# Editing a minibinder against a Sphingomonas gene transfer agent family protein

The target was a gene transfer agent family protein from Sphingomonas, or possibly one domain of it.

Target sequence: MATPIGGVRFEAGGRTRSLRFTTNALCMAEEALDKRVIEIATELEMGVGVRTLRTLFWAGGDDQQATMAQVGDLIDEIGVRKATELALDAFAAAFPVTEGKGGGEANPQ

Starting minibinder sequence: SEREERAREQLKALVGLFRRIRAKRSKESFEAALEYFLEYVEEIVERNFKGDERRIYARIFKDALREAYREALQ

Structure prediction before any mutation:
Amino acid sequence: MATPIGGVRFEAGGRTRSLRFTTNALCMAEEALDKRVIEIATELEMGVGVRTLRTLFWAGGDDQQATMAQVGDLIDEIGVRKATELALDAFAAAFPVTEGKGGGEANPQ
Amino acid sequence: SEREERAREQLKALVGLFRRIRAKRSKESFEAALEYFLEYVEEIVERNFKGDERRIYARIFKDALREAYREALQ
Repeated sequence: MATPIGGVRFEAGGRTRSLRFTTNALCMAEEALDKRVIEIATELEMGVGVRTLRTLFWAGGDDQQATMAQVGDLIDEIGVRKATELALDAFAAAFPVTEGKGGGEANPQ
Repeated sequence: SEREERAREQLKALVGLFRRIRAKRSKESFEAALEYFLEYVEEIVERNFKGDERRIYARIFKDALREAYREALQ
């Protein structure tokens, strides 16, 4: 699916990849950055630095075995500007999935 | 001040982020997002401004969010 639920797809490294902020991915990002999701997304919209972007691609990426160095290489290939837009689109697809709702009555559509 | 300038940039970014959500959501989810974003505007304003500026910036940015919401319903 394009985005089966709340994520985005993109081409990199010769294959289709995905970035998706599931509840677990959001928890990982909030813990790593010590910030709430809305703060992270707002700062990303402001054009925040590469550490935040790498953390988000690590947390929501489709290769959970990737090292931070490998995630950084992926961002280098995509480009910081495009990677930022992908992350913002993935956040937009995930809101308001949100604080206190773990996907209970998820509606597959 | 630098703190206030950063807060204004955060508020602008928050409205921009809200507009992105419009393209991805059902009407019901979009209403829930609006309420969440309105609450965050108050939090930013209360932490970063004083006196009349709190009321002014809260009004400006809440109105911007509500306008974005109304535009999405068209």

All structures and binding effects described here are computed predictions, not measurements.

## Helix 2 and the loop leading into it

The first trial made the edit S29->I, and predicted binding came out weaker than for the starting design, which served as the reference (the best design so far). Near the beginning of the binder's helix 2, the serine had rested against target P96. Isoleucine met target F95 instead, and the binder shifted. Binder K24 gained a salt bridge to target D89, but binder Q10, L17 and F37 lost their respective contacts with target M46, A41 and I38. Accommodating the branched side chain may have cost more elsewhere than it gained locally.

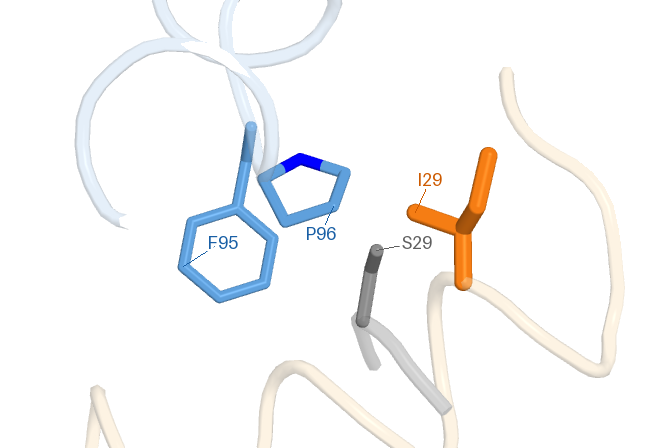
S29->I near target F95 and P96, with the old side chain in gray, the new one in orange and target residues in blue. The close-ups each come from a single predicted structure, whose polar contacts are dashed; some don't hold up in repeat predictions, and the text doesn't count them.

Modelled binding with F37->V worsened sharply. The phenylalanine, midway along helix 2, had lain against target I38, and with valine the complex could not be modelled reliably. Valine is also hydrophobic, but it is shorter and less suited to a helix, so it probably could not replace the ring against the target or within the binder.

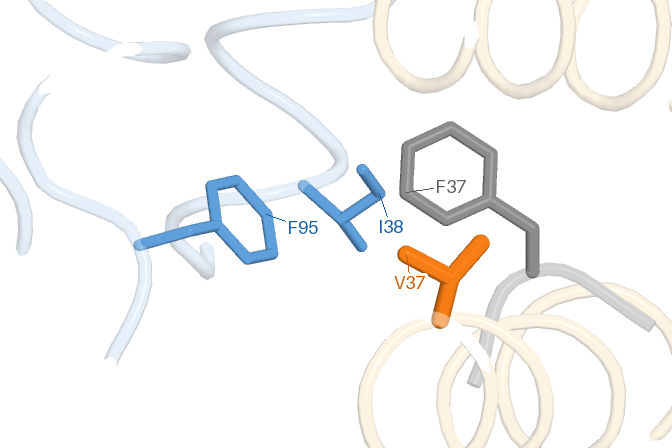
F37->V with target I38 and F95.

If tested, Y40->K would be expected to fall far behind the reference. One turn further along helix 2, the tyrosine had covered target I38 and E39. Lysine might in principle have paired with that glutamate, but no dependable binding arrangement emerged. The likely loss was the broad ring surface over the isoleucine.

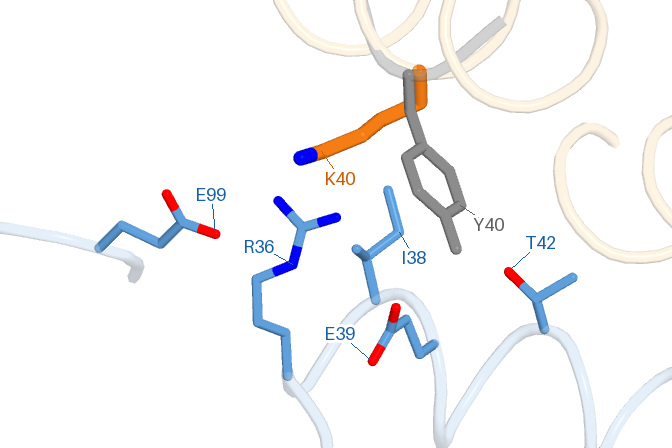
Y40->K laid onto the earlier design's pose, near target R36, I38 and E39.

With A32->V, computed binding was weaker than for the reference. This helix 2 alanine had made no consistent contact with the target, whereas valine reached target V97. Binder A33 also met target F95, and binder R47 paired with target E39, while binder R25 lost its hydrogen bond to the backbone of target A92. These changes did not clearly explain the decline, though valine's poorer fit to helical geometry may have contributed.

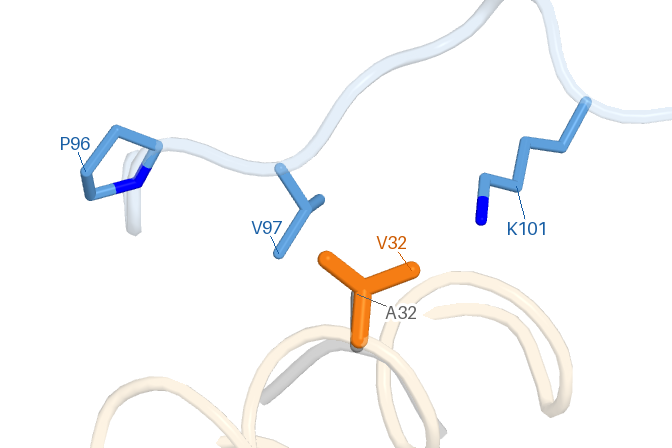
A32->V beside target P96, V97 and K101.

Predicted binding with R25->Q held about level. From the loop between helices 1 and 2, the arginine had hydrogen-bonded to the backbone of target A92, A93 and F95 and lain along the stretch from A93 to P96. Glutamine gave up that packing but kept the hydrogen bonds, and binder R47 gained a salt bridge to target E39. This suggested that bonding to the backbone mattered more here than a positive charge. With no clear gain, the arginine stayed.

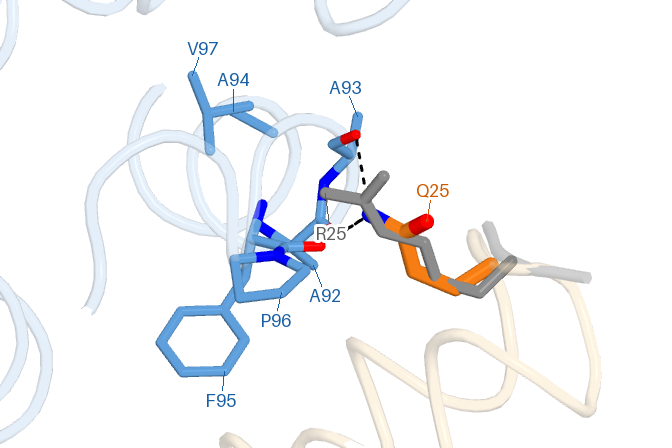
R25->Q alongside target residues A92 to V97.

In a test, E43->L would be expected to trail the reference by a wide margin. This helix 2 glutamate had formed a salt bridge with target R36, while also sitting near the like charge of target E39. Leucine made no lasting contact with the target. Any relief from repulsion was apparently outweighed by losing the salt bridge. The starting design remained the reference.

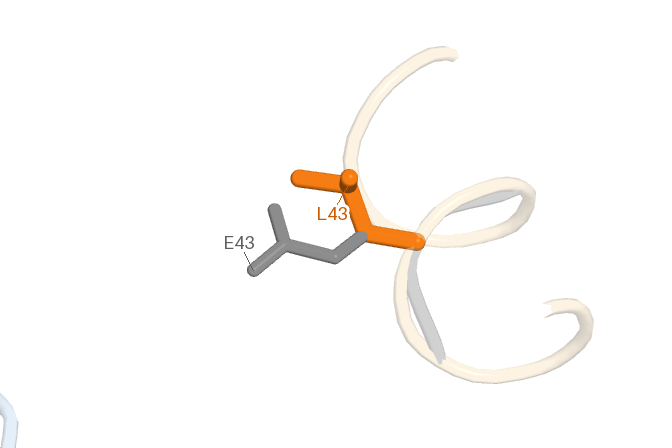
E43->L with the old binder laid onto the new pose and no target residue close enough to be drawn.

## The face of helix 1 and the neighbouring rings of helix 2

With L17->F, predicted binding came out stronger than for the reference. In the middle of helix 1, leucine had contacted only target A41. Phenylalanine kept that contact and extended to target E45, L88, F91, A92 and F95. The larger ring seemed to fill a mostly hydrophobic hollow between target helices that leucine had left partly empty. Binder K24 also gained a salt bridge to target D89, while binder R25 lost its bond to the backbone of target A92. The edit was kept, and this design became the reference.

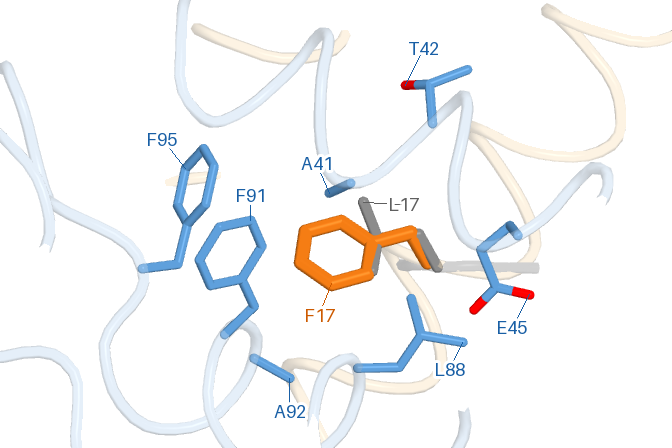
L17->F among target A41, E45, L88, F91, A92 and F95.

Computed binding with K24->H improved further. At the end of helix 1, the lysine had lain against target D89, A92 and A93 and made a salt bridge with the aspartate. Histidine retained only the alanine contacts. Next to it, binder R25 recovered its hydrogen bond to the backbone of target A92 and traded packing against target A93 for F95, which binder I21 no longer touched. A compact ring may have suited the shallow alanine surface better than a long, flexible chain, even without the salt bridge. The new reference carried both L17->F and K24->H.

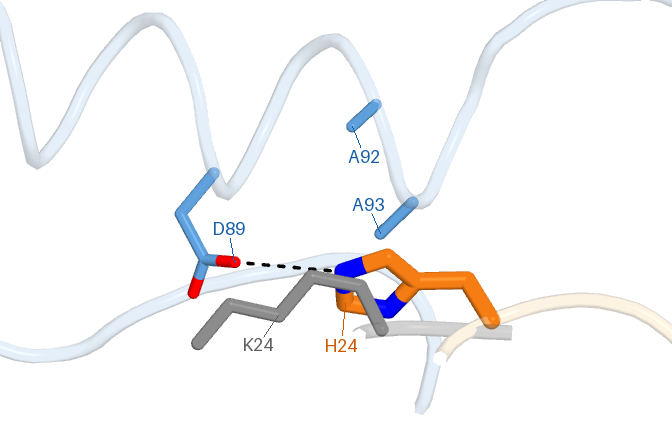
K24->H facing target D89, A92 and A93.

If tested, F37->Y should, by prediction, finish far behind the reference. The binder's phenylalanine by now touched both target I38 and F95, and tyrosine did the same. Elsewhere, binder Q10 lost contact with target T42 and binder E43 moved away from target E39, which hardly accounted for so large a drop. The added hydroxyl may have been crowded or buried without a partner. Taken with the valine result, this pointed to a position needing both the size and the nonpolar character of phenylalanine.

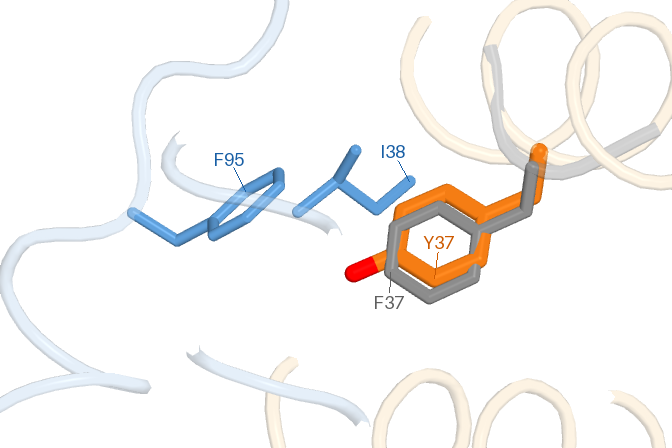
F37->Y against target I38 and F95.

With F17->N, modelled binding was much weaker than for the reference. The binder's ring had occupied the hollow lined by target A41, L88, F91, A92 and F95, and with asparagine the binder could not be placed with any certainty. A small polar amide would leave space unfilled and find few hydrogen-bond partners there. The predicted order of phenylalanine, then leucine, then asparagine was consistent with a site that rewarded hydrophobic bulk.

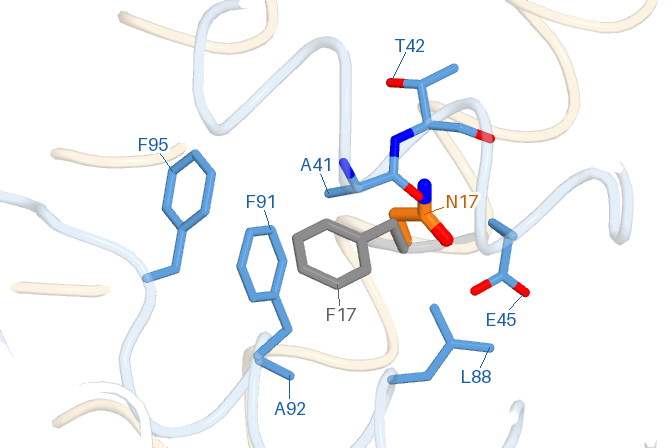
F17->N laid onto the earlier design's pose, among target A41, L88, F91, A92 and F95.

Predicted binding with Y36->E deteriorated greatly. This helix 2 tyrosine had shared target I38 and F95 with its neighbour, binder F37. The glutamate variant gave no trustworthy model of the complex. Replacing a ring with a charge probably disrupted this hydrophobic cluster, since a carboxylate is costly to remove from water. The reference was unchanged.

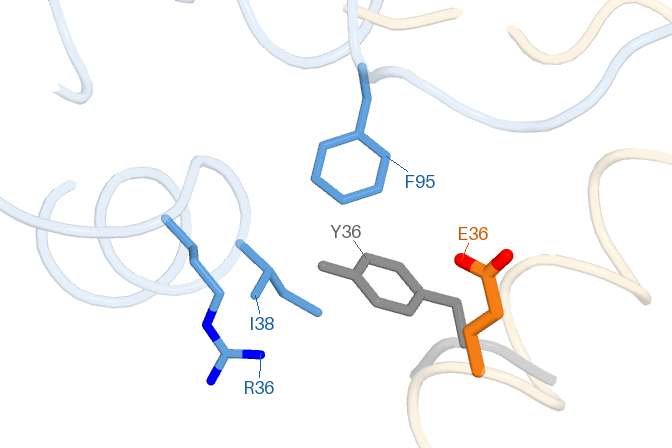
Y36->E laid onto the earlier design's pose, near target R36, I38 and F95.

## Where helix 1 meets the target's acidic residues

In a test, R20->A would be expected to lag far behind the reference. One turn from binder F17, the arginine had lain against target E45 and L88 and formed salt bridges with target E45 and E85. Alanine merely grazed target A92, and binder Q10 lost its contact with target T42. Both charge pairing and packing had gone, so this trial alone could not separate their contributions.

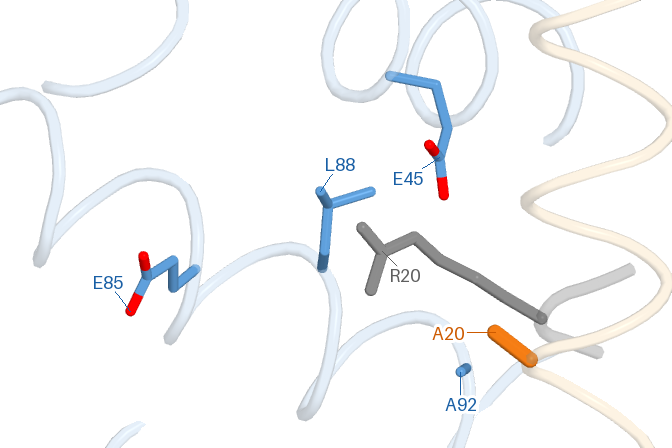
R20->A with target E45, E85, L88 and A92.

With R20->L, computed binding was also far weaker than for the reference. Leucine did provide nonpolar contact, with target L88 and A92, but could not form the salt bridges. Contacts along helix 1 rearranged: binder L14 and F17 gained target T42 and I38, respectively, while binder Q10 and A13 lost target T42 and E45. Hydrophobic packing apparently could not substitute for pairing with the glutamates.

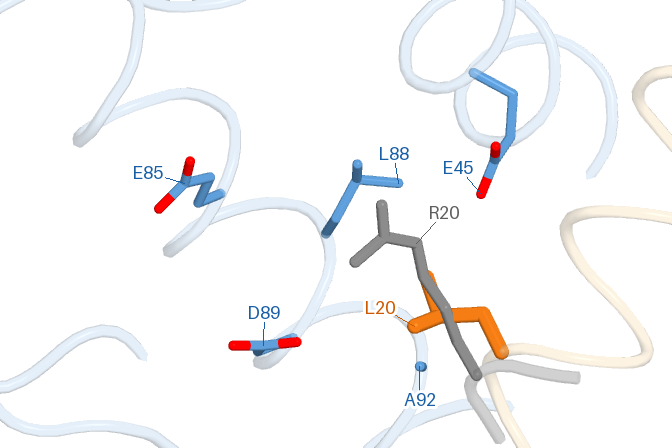
R20->L near target E45, E85, L88, D89 and A92.

Modelled binding with R20->I worsened steeply. In place of the arginine's salt bridges, isoleucine made only glancing contact with target E45 and A92, and target T42 was met by binder L14 instead of Q10. A different hydrophobic shape still left the acidic side chains without their partner.

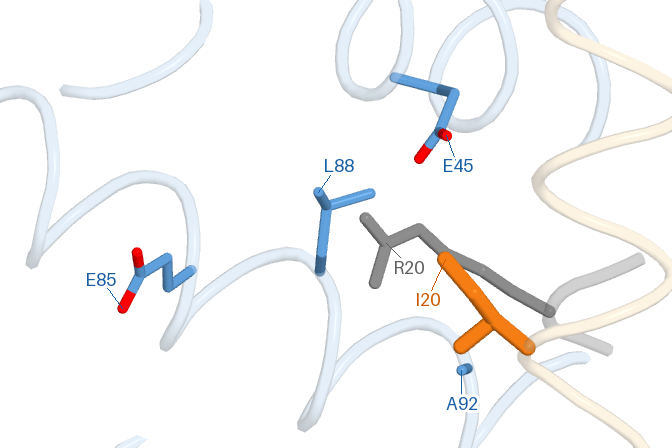
R20->I beside target E45, E85, L88 and A92.

If tested, R20->V would be expected to land far below the reference. With valine, no convincing bound arrangement was found. Like the other replacements, it lacked both the arginine's reach and its positive charge, the simplest explanation for their shared result. The binder kept R20.

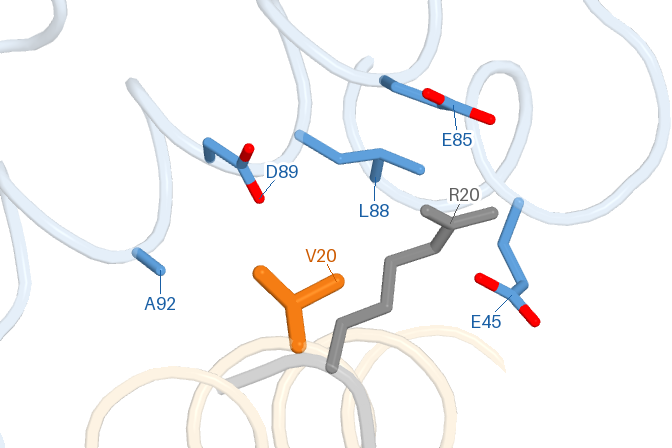
R20->V with target E45, E85, L88, D89 and A92.

## Along both binder helices

With S29->F, predicted binding came out about equal to that of the reference. In this design the serine only brushed target V97 and E99, whereas phenylalanine lay against target F95 and V97. Binder I21 and H24 gained contacts with target F95 and D89, respectively, but binder Q10 lost target T42, and binder R25 exchanged target F95 for A93. As with isoleucine in the starting design, reaching the target's F95 from this position brought no net benefit, perhaps because other contacts had to adjust. The serine was retained.

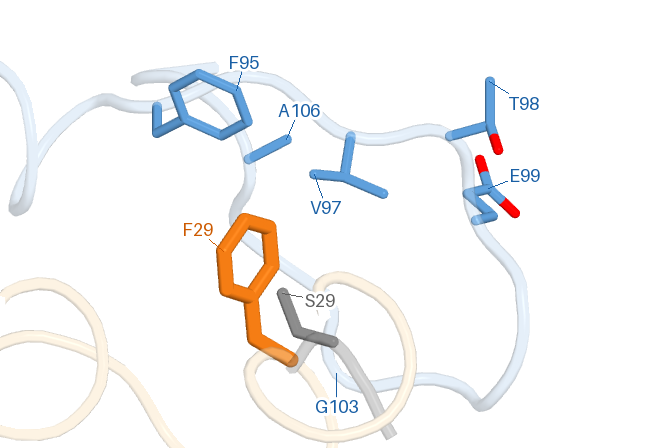
S29->F near target F95, V97, T98 and E99.

Computed binding with Y40->H worsened. Histidine preserved the tyrosine's contact with target I38 but not with target E39. Binder I21 gained target F95, and binder E43 no longer sat close to target E39. The decline was milder than with lysine, although the references differed. A smaller ring seemed able to do part of the tyrosine's job, but not enough to be kept.

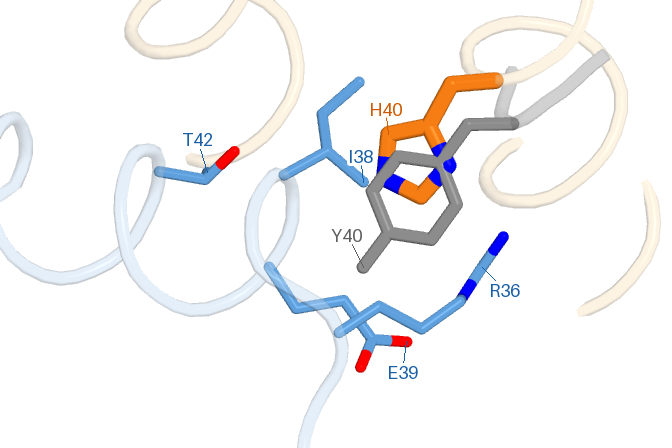
Y40->H with target R36, I38, E39 and T42.

In a test, I21->Y would be expected to fall well short of the reference, by a large margin. Late in helix 1, the isoleucine had sat against target A92. Tyrosine met target F95 instead, and binder R25 lost its packing against that residue. The long ring may have been too large for the space, displacing contacts more than adding to them.

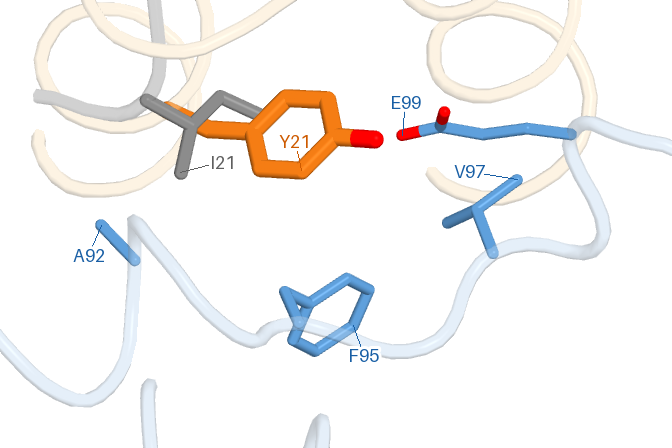
I21->Y near target A92, F95, V97 and E99.

With Q10->Y, predicted binding came out stronger than for the reference. Earlier in helix 1, the glutamine had touched target T42 and M46, and tyrosine kept the same partners. A flat, rigid ring plausibly covered the threonine and methionine better than a flexible amide. Further along, binder I21, H24 and R25 gained contacts with target F95, D89 and A93, respectively. Binder R25 lost its packing against target F95 and its bond to the backbone of target A92, and binder E43 moved away from target E39. The edit was carried forward.

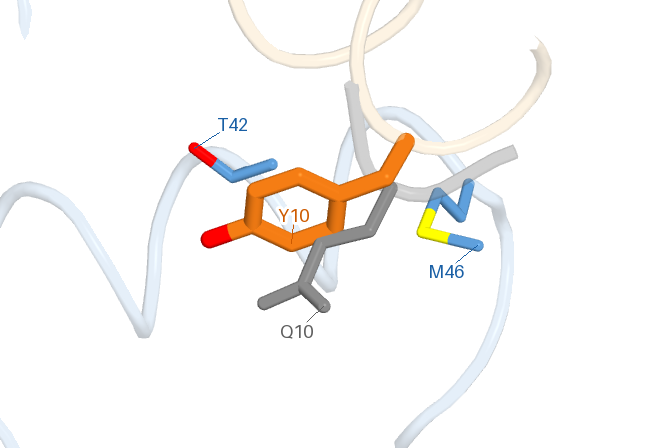
Q10->Y against target T42 and M46.

## The whole interface

The best design overall combined Q10->Y/L17->F/K24->H, all on helix 1. It was predicted to bind far better than the starting design, and its interface was modelled with confidence.

Final sequence: SEREERAREYLKALVGFFRRIRAHRSKESFEAALEYFLEYVEEIVERNFKGDERRIYARIFKDALREAYREALQ

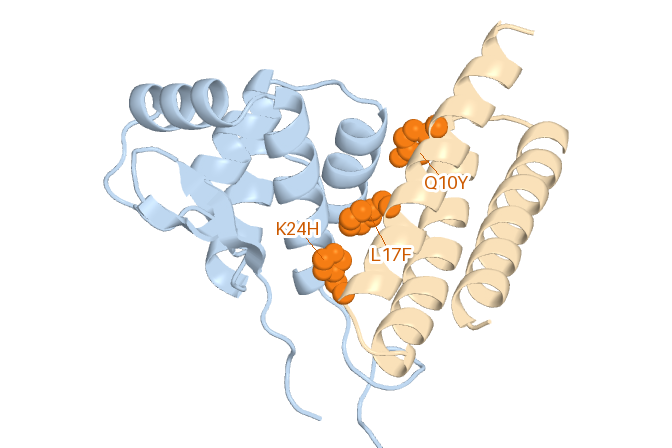
The whole final complex, with the target in pale blue, the binder in pale orange and the side chains that differ from the start as orange spheres.

The predictions favored a hydrophobic centre built from rings. Binder position 17 did best with phenylalanine, filling the hollow around target A41, L88, F91, A92 and F95, with binder I21 alongside. On helix 2, binder Y36, F37 and Y40 surrounded target I38, and position 37 accepted neither valine nor tyrosine. Toward the ends of helix 1, tyrosine at position 10 suited target T42 and M46, and histidine at position 24 suited target A92 and A93, also hydrogen-bonding to target D89 in the final model.

Around this centre, the predictions favored matched polar partners: arginine at binder position 20 for target E45, E85 and D89, glutamate at binder position 43 for target R36, and a hydrogen-bond donor, arginine or glutamine, at binder position 25 for the target backbone near F95. They argued against nonpolar replacements at binder positions 20 and 43, against exchanging the rings at 17, 36 and 40 for small polar or charged side chains, and against extra bulk at 21, 29 and 32, where new contacts brought no predicted gain.